# Refining a minibinder against a DUF1508 protein

The target is a DUF1508 domain-containing protein from Microlunatus sp. Gsoil 973.

Target sequence: MNAEEQSYDLQRLVRWQDSGATWRVLSDRKGTVSIALCRCDDESEEVDRLISDAPDLLDFVRTRQTGDLDQSE

Starting binder sequence: SPRLRRELRRAYEELKRASSEESIRRGALAVVRALEQFEALDKEDFERGMGRSIKKLREGKKVSEKFIKRLLYVAKKMLERN

Predicted structure:
């Protein structure tokens, strides 16, 4: 059980996703990703942004590409 | 809380089976009310991501099918947690 060893940035993204909102990767460059945190009904409407180089976050978003809820575990 | 979990499950099932605009709106409001009391849900993120659609729902305005699906998703995720 290493939930608390999960990066702060990944925990934040998962909480955002679990609250019903969505997200999309804006850029992925040299180990740094920029992610738009978006309203549930408009993926083009960014309300916050997450910028991170956390390895577990990078792996998470590269395998999913967006916050599509139908693809949750 | 067992009581809050039961209330959320009841609201979830009501919305899931709703078919008319009126029953969908009523069920969605019930789910929102139950979620707002549910400790496991991050209320700040919920408000920031879903709050505008929730406001439209309360005002009697049209809400998207996508919003309803996301409400059901959140409720299911919360019910799957302890």
């Amino acid at each position: 059980m290493n939930a608390e060893e999960q990066s702060y940035d990944l925990q934040r993204l998962v909480r955002w996703q679990d609250s019903g909102a969505t997200w999309r990767v804006l850029s992925d460059r040299k180990g740094t990703v920029s992610i738009a945190l978006c309203r549930c009904d408009d993926e083009s409407e960014e309300v916050d942004r997450l910028i991170s180089d956390a390895p577990d976050l990078l792996d998470f978003v590269r395998t999913r590409q967006t916050g599509d809820l139908d693809q949750s575990e | 809380s067992p009581r809050l979990r039961r209330e959320l499950r009841r609201a979830y099932e009501e919305l899931k089976r709703a078919s008319s605009e009126e029953s969908i709106r009523r069920g969605a409001l019930a789910v929102v009310r139950a979620l707002e009391q549910f400790e496991a849900l991050d209320k700040e993120d919920f408000e920031r991501g879903m709050g505008r659609s929730i406001k439209k729902l309360r005002e009697g305005k049209k809400v998207s099918e996508k919003f309803i699906k996301r409400l059901l998703y959140v409720a299911k995720k919360m019910l799957e947690r302890n």

All structures and binding effects here are computed by a model, not measured.

## R48→K + M50→L

What happens when binder helix 3 takes two conservative swaps, R48→K + M50→L? Predicted affinity stays about the same, so the starting design remains the template, the best design so far and the basis for the next variant.

Like arginine, K48 rests against target W16 and hydrogen-bonds through its backbone to target R39. It gives up a salt bridge to target D48 but also avoids the like charge of target R12, changes that may offset each other. L50 keeps methionine's contacts with target G20 and C40.

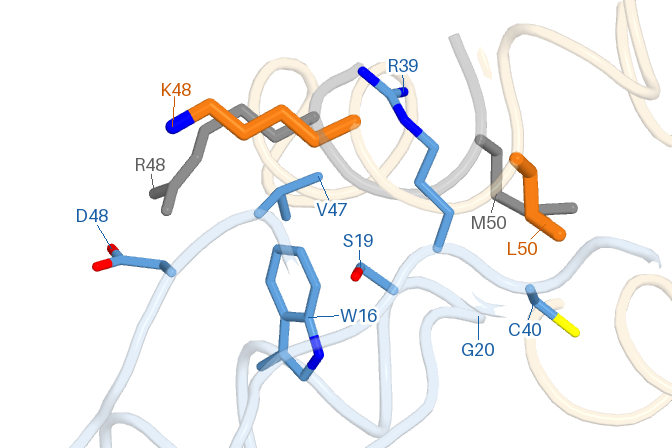
R48→K + M50→L, with old side chains in gray, new ones in orange, and target residues including W16, G20 and C40 in blue. Each close-up shows one of several predicted models, with close polar atoms joined by dashes; the description keeps to bonds found in a majority of the models.

## Y73→H

Does a smaller ring in binder helix 4, Y73→H, make a difference? The variant is expected to bind about as well as the template, which is kept.

Histidine lies against target L69 just as tyrosine does. Either ring appears able to cover this leucine.

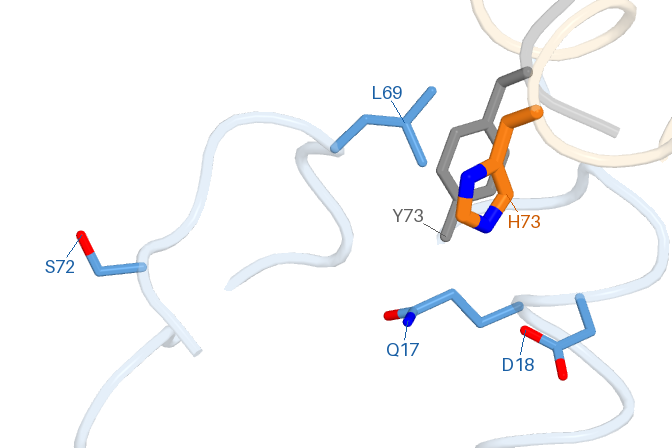
Y73→H with target Q17, D18, L69 and S72.

## S53→Q + K77→H

How does the binder respond to S53→Q + K77→H, in helices 3 and 4? There is little change in predicted affinity, and neither swap is carried forward.

Q53 preserves serine's hydrogen bond to target D41 and adds packing there. Binder position 77 trades a salt bridge with target E73 for packing and a hydrogen bond with target D18. One polar arrangement seems to substitute for another.

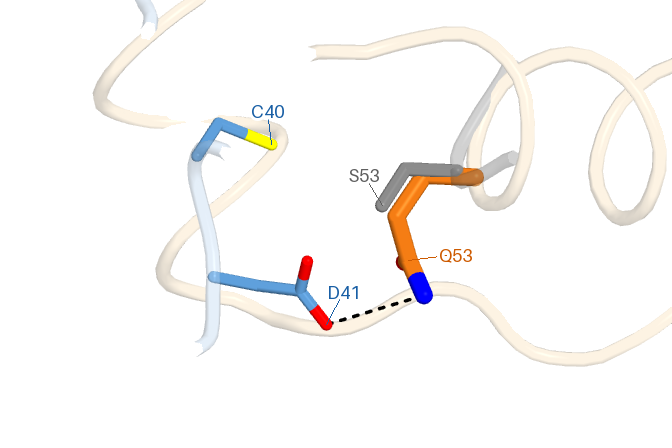
S53→Q with target C40 and D41.

## R81→D

What if R81→D reverses a charge in the binder's terminal loop? Predicted affinity holds roughly steady, and the template stays.

A salt bridge to target D18 gives way to neighboring negative charges, which would normally be unfavorable. The contacts do not explain this tolerance, though a charge pair near a mobile chain end may contribute little.

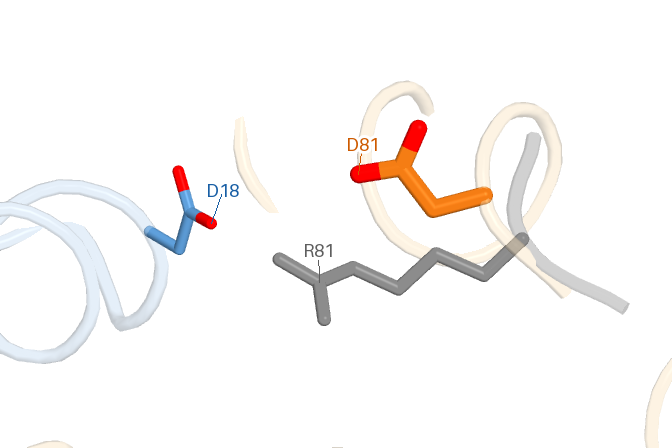
R81→D with target D18.

## R70→N

What comes of R70→N, which puts a short, neutral amide in binder helix 4? Predicted affinity increases, and this variant becomes the template.

N70 retains arginine's hydrogen bond to the backbone of target G20, while its other packing shifts from target L69 to C40. Binder S53 switches its hydrogen bond from target D41 to the C40 backbone. Binder K66 gains a hydrogen bond to target S44, and binder K69 a salt bridge to target D70. The more compact residue may let its neighbors settle against the target's loops.

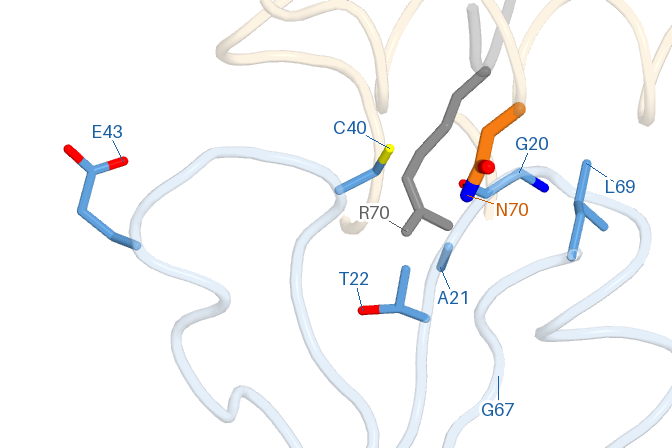
R70→N with target G20, T22, C40 and L69.

## D45→Y + M50→N

How does binder helix 3 fare with D45→Y + M50→N? This variant is expected to be a weaker binder and is set aside.

Y45 lies against target R15 and W16 but lacks aspartate's salt bridge to target R12. N50 replaces methionine's packing against target G20 and C40 with hydrogen bonds to the target backbone at S19 and G20. Burying an amide means stripping away its water, a cost these bonds may not repay. Still, this pair alone cannot show which swap is responsible.

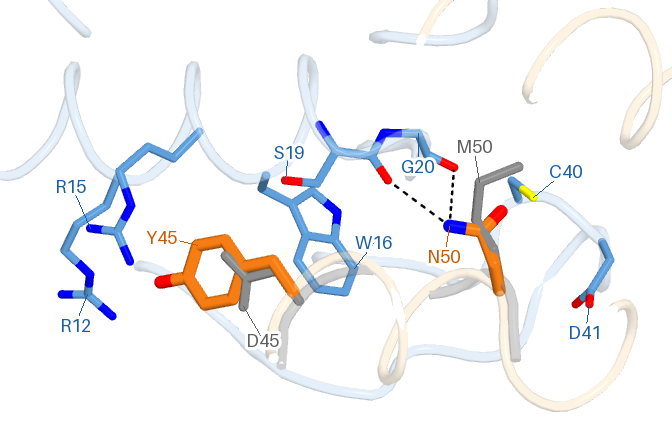
D45→Y + M50→N with target R12, R15, W16, S19, G20 and C40.

## M50→R + R81→M

What if binder helix 3 and the terminal loop exchange residues through M50→R + R81→M? Predicted affinity decreases sharply, so the template is unchanged.

In the template, M50 covers target G20 and C40, and R81 pairs with target D18. The variant cannot be placed reliably on the target, leaving its contacts unknown. Since losing R81 is tolerated in R81→D, a charge at the formerly nonpolar position 50 is the likelier cause, though it is not tested alone.

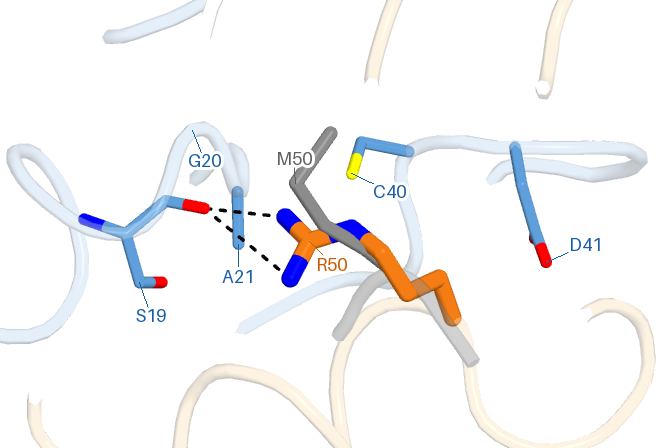
M50→R with target S19, G20, C40 and D41.

## R52→M + N70→Q

Where does R52→M + N70→Q lead, removing a charge from binder helix 3 and lengthening the amide in helix 4? The prediction is a weaker binder, and both swaps are dropped.

M52 still touches target R39, without arginine's charge repulsion, but forfeits salt bridges to target D41 and E45. Q70 keeps the hydrogen bond to target G20 while its packing moves from that glycine to target L69. Binder R48 also loses its backbone hydrogen bond to target R39. Either swap could account for the decline.

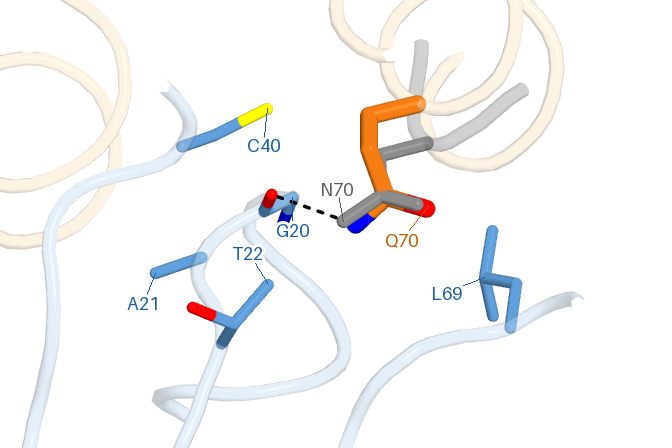
N70→Q with target G20, C40 and L69.

## K66→L + K69→W

What is the effect of K66→L + K69→W, which replaces lysines in binder helix 4 with hydrophobic residues? Predicted affinity decreases, and the lysines stay.

K66 hydrogen-bonds to target S44 and pairs with target D68, while K69 pairs with target D70. In their place, L66 only rests against target C40, and W69 finds no lasting partner. These acidic target loops seem to suit positive, polar neighbors, although the two swaps cannot be separated.

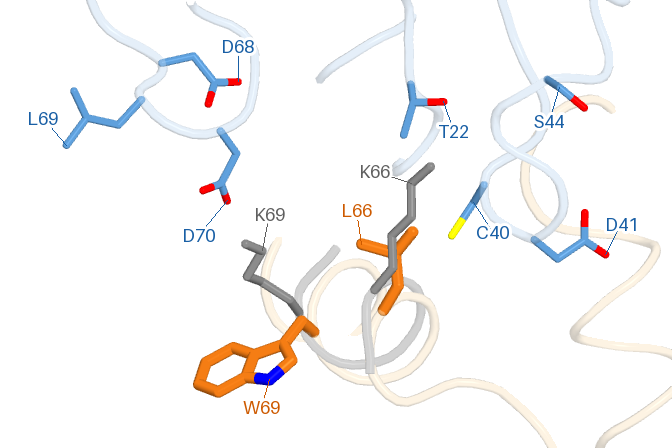
K66→L + K69→W with target C40, S44, D68 and D70.

## K66→R

Does it matter which positive residue occupies binder position 66, as in K66→R? Expected binding is essentially unchanged, and the template keeps lysine.

Arginine preserves the hydrogen bond to target S44. It loses the salt bridge to target D68 but touches target C40 and bonds to the target backbone at D41, apparently an even trade.

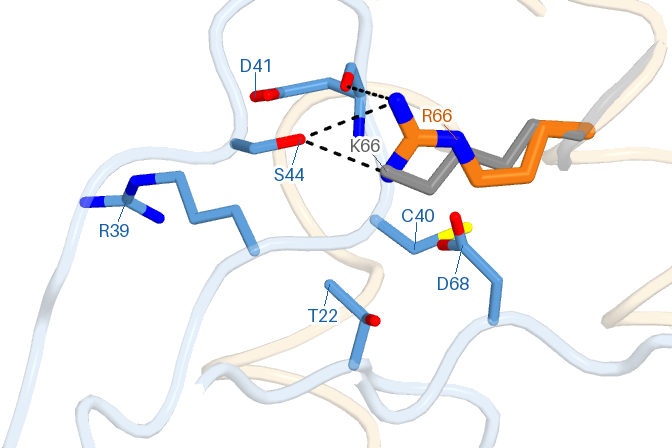
K66→R with target C40, D41, S44 and D68.

## R48→E + V74→A

What follows from R48→E + V74→A, a charge reversal in binder helix 3 and a smaller side chain in helix 4? The variant is expected to be a stronger binder and takes over as the template.

E48 keeps the contact with target W16 and the backbone hydrogen bond to target R39, and now nestles against target V47. The salt bridge to target D48 disappears, as does the repulsion from target R12. A74 touches target S19, as valine does, with less bulk. Charge relief or a closer fit could explain the gain, but neither swap is isolated.

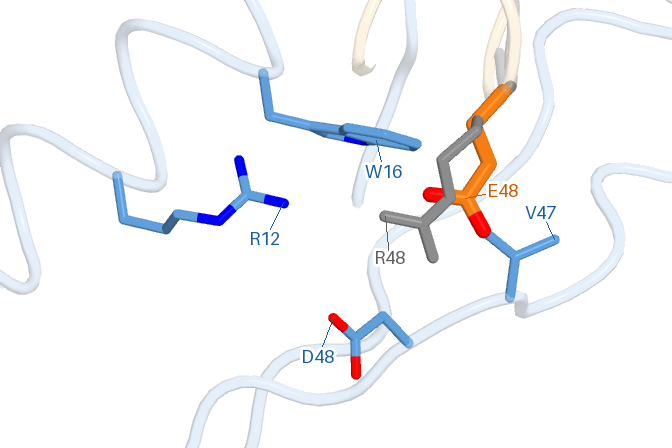
R48→E with target R12, W16, V47 and D48.

## D45→Y

What does D45→Y do on its own in binder helix 3? Predicted affinity hardly moves, so aspartate is retained.

Tyrosine keeps the contact with target W16, and its packing and hydrogen bond with target R15 appear to compensate for the lost salt bridge to target R12. This points toward M50→N as the costly half of the earlier pair, although the template has since changed.

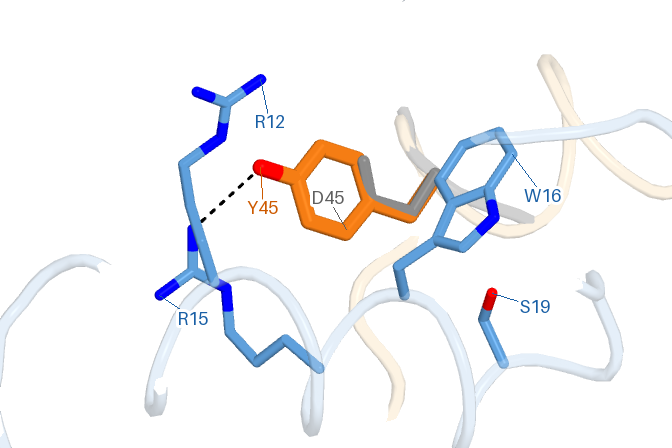
D45→Y with target R12, R15, W16 and S19.

## K77→L

How does binder helix 4 take the hydrophobic swap K77→L? A much weaker binder is predicted, and the swap is rejected.

Both side chains lie against target D18, but leucine offers nothing polar to that carboxylate. Binder Y73 also loses its packing and hydrogen bond with target Q17. Given the earlier tolerance of histidine, position 77 may need polarity more than a full positive charge.

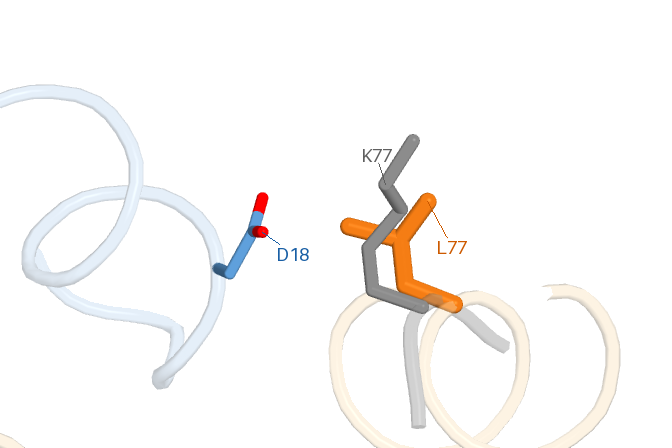
K77→L with target D18.

## K69→R + A74→M

What happens when K69→R + A74→M enlarges two side chains in binder helix 4? Predicted affinity decreases greatly, and neither swap is kept.

K69 only grazes target L69 and D70 in this template, and R69 makes no persistent contact. M74 extends beyond target S19 to G20, while binder L41 loses its packing against target S19 and binder N70 against target G20. Methionine may crowd a close-fitting patch, though a contribution from R69 cannot be excluded.

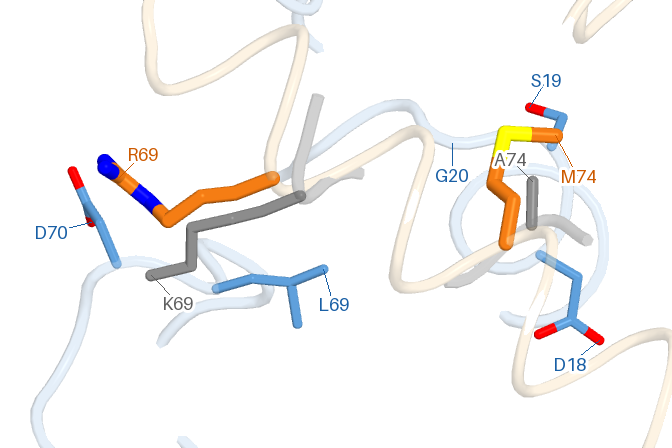
K69→R + A74→M with target S19, G20, L69 and D70.

## D45→Y + N70→R

How does D45→Y + N70→R perform, combining tyrosine in binder helix 3 with the original arginine in helix 4? It is expected to bind more weakly, so the template stands.

Y45 turns the salt bridge with target R12 into a hydrogen bond. R70 adds bonds to the target backbone at A21 and G67, but binder S53 loses its bond to target C40, and binder K66 its bond to target S44. Because D45→Y alone is neutral on this template, arginine is the probable cause. A residue can gain contacts at its neighbors' expense.

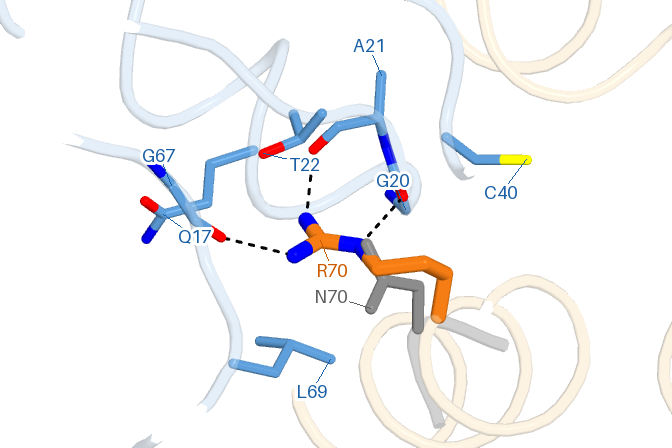
N70→R with target G20, A21, C40 and G67.

## F46→Y + F67→Y

What do added hydroxyls do in binder helices 3 and 4, through F46→Y + F67→Y? Predicted affinity decreases, and both phenylalanines remain.

Y67 meets target C40 more fully than phenylalanine does. However, Y46 only brushes target S19, where F46 sits firmly, and binder L41 loses its contact with that serine too. Disturbed packing around target S19 is a plausible cause, though the swaps are not tested separately.

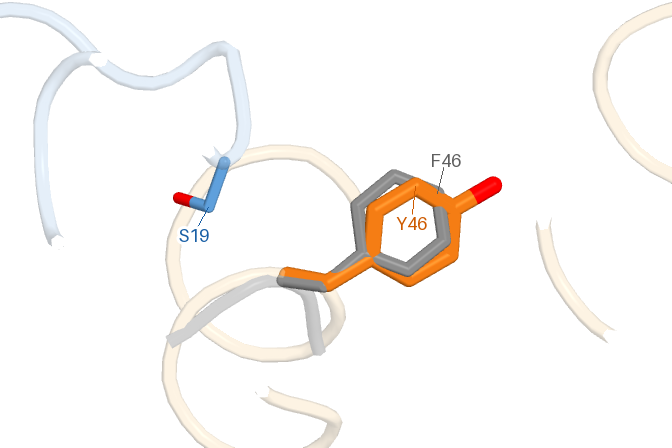
F46→Y with target S19.

## E48→V + N70→H

What results from E48→V + N70→H, placing a branched hydrophobic residue in binder helix 3 and a polar ring in helix 4? Predicted affinity increases, making this the new template.

V48 preserves glutamate's packing against target W16 and V47 and the backbone bond to target R39, so those contacts need no charge. H70 keeps asparagine's contacts, adds a hydrogen bond to the backbone of target L69, and leans against target D68. Either a better nonpolar match or fuller engagement of the loops could contribute.

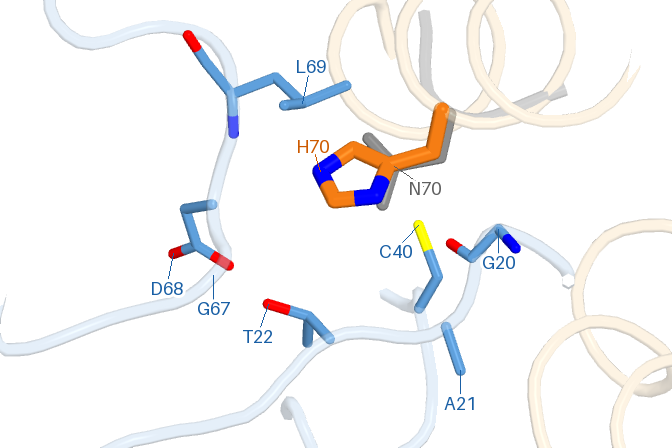
N70→H with target G20, C40, D68 and L69.

## H70→V

What if H70→V makes that site in binder helix 4 nonpolar? The variant is expected to be a far weaker binder, and histidine stays.

Valine still touches target G20, C40 and L69, but its side chain cannot hydrogen-bond to their backbone. Binder K66 also loses its contact with target C40 and its salt bridge to target D68. Packing alone appears insufficient at position 70.

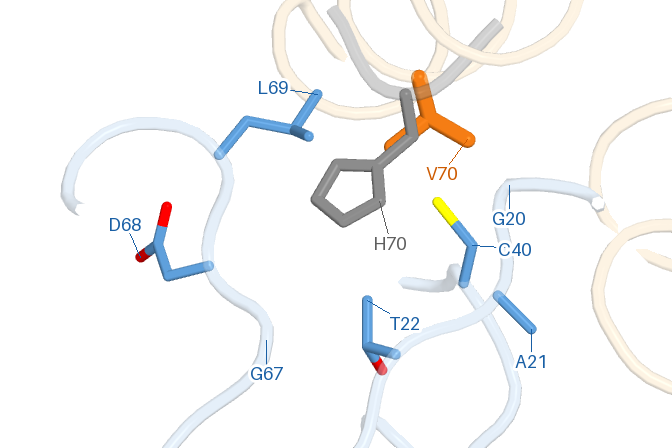
H70→V with target G20, C40, D68 and L69.

## The design with R48→V + R70→H + V74→A

The best design overall is the template reached through E48→V + N70→H, which also carries V74→A. It is expected to be a much stronger binder than the starting design, and its interface is modelled with confidence.

Final binder sequence: SPRLRRELRRAYEELKRASSEESIRRGALAVVRALEQFEALDKEDFEVGMGRSIKKLREGKKVSEKFIKHLLYAAKKMLERN

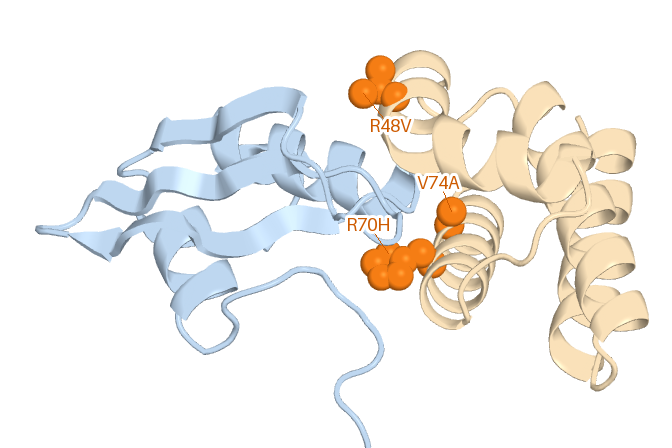
The whole final complex, with the target in pale blue, the binder in pale orange, and side chains that differ from the start as orange spheres.

## What this target wants from a binder

The predictions favor an interface carried by binder helices 3 and 4. The clearest preference is at binder position 70, for a compact polar residue, histidine or asparagine, that hydrogen-bonds to the backbone of target G20. Arginine is less favorable there, and valine much less.

In helix 3, the favored design sets V48 against target W16 and V47, with the backbones of binder V48 and G49 bonded to target R39 and C40. Binder position 50 appears to need a nonpolar side chain, methionine or leucine, over target G20 and C40. Around target S19, the predictions favor binder L41, F46 and a small residue at 74.

Polar residues complete the interface: binder R52 pairs with target D41 and E45, lysine or arginine at binder position 66 reaches target S44, and binder K77 lies beside target D18. Binder positions 45, 73 and 81 tolerate the single swaps tried.

The predictions argue most directly against hydrophobic replacements at binder positions 70 and 77. Less certainly, since the evidence comes from paired swaps, they discourage polar or charged residues at 50, bulk at 74, tyrosine at 46, and removing the positive charges at 52 and 66.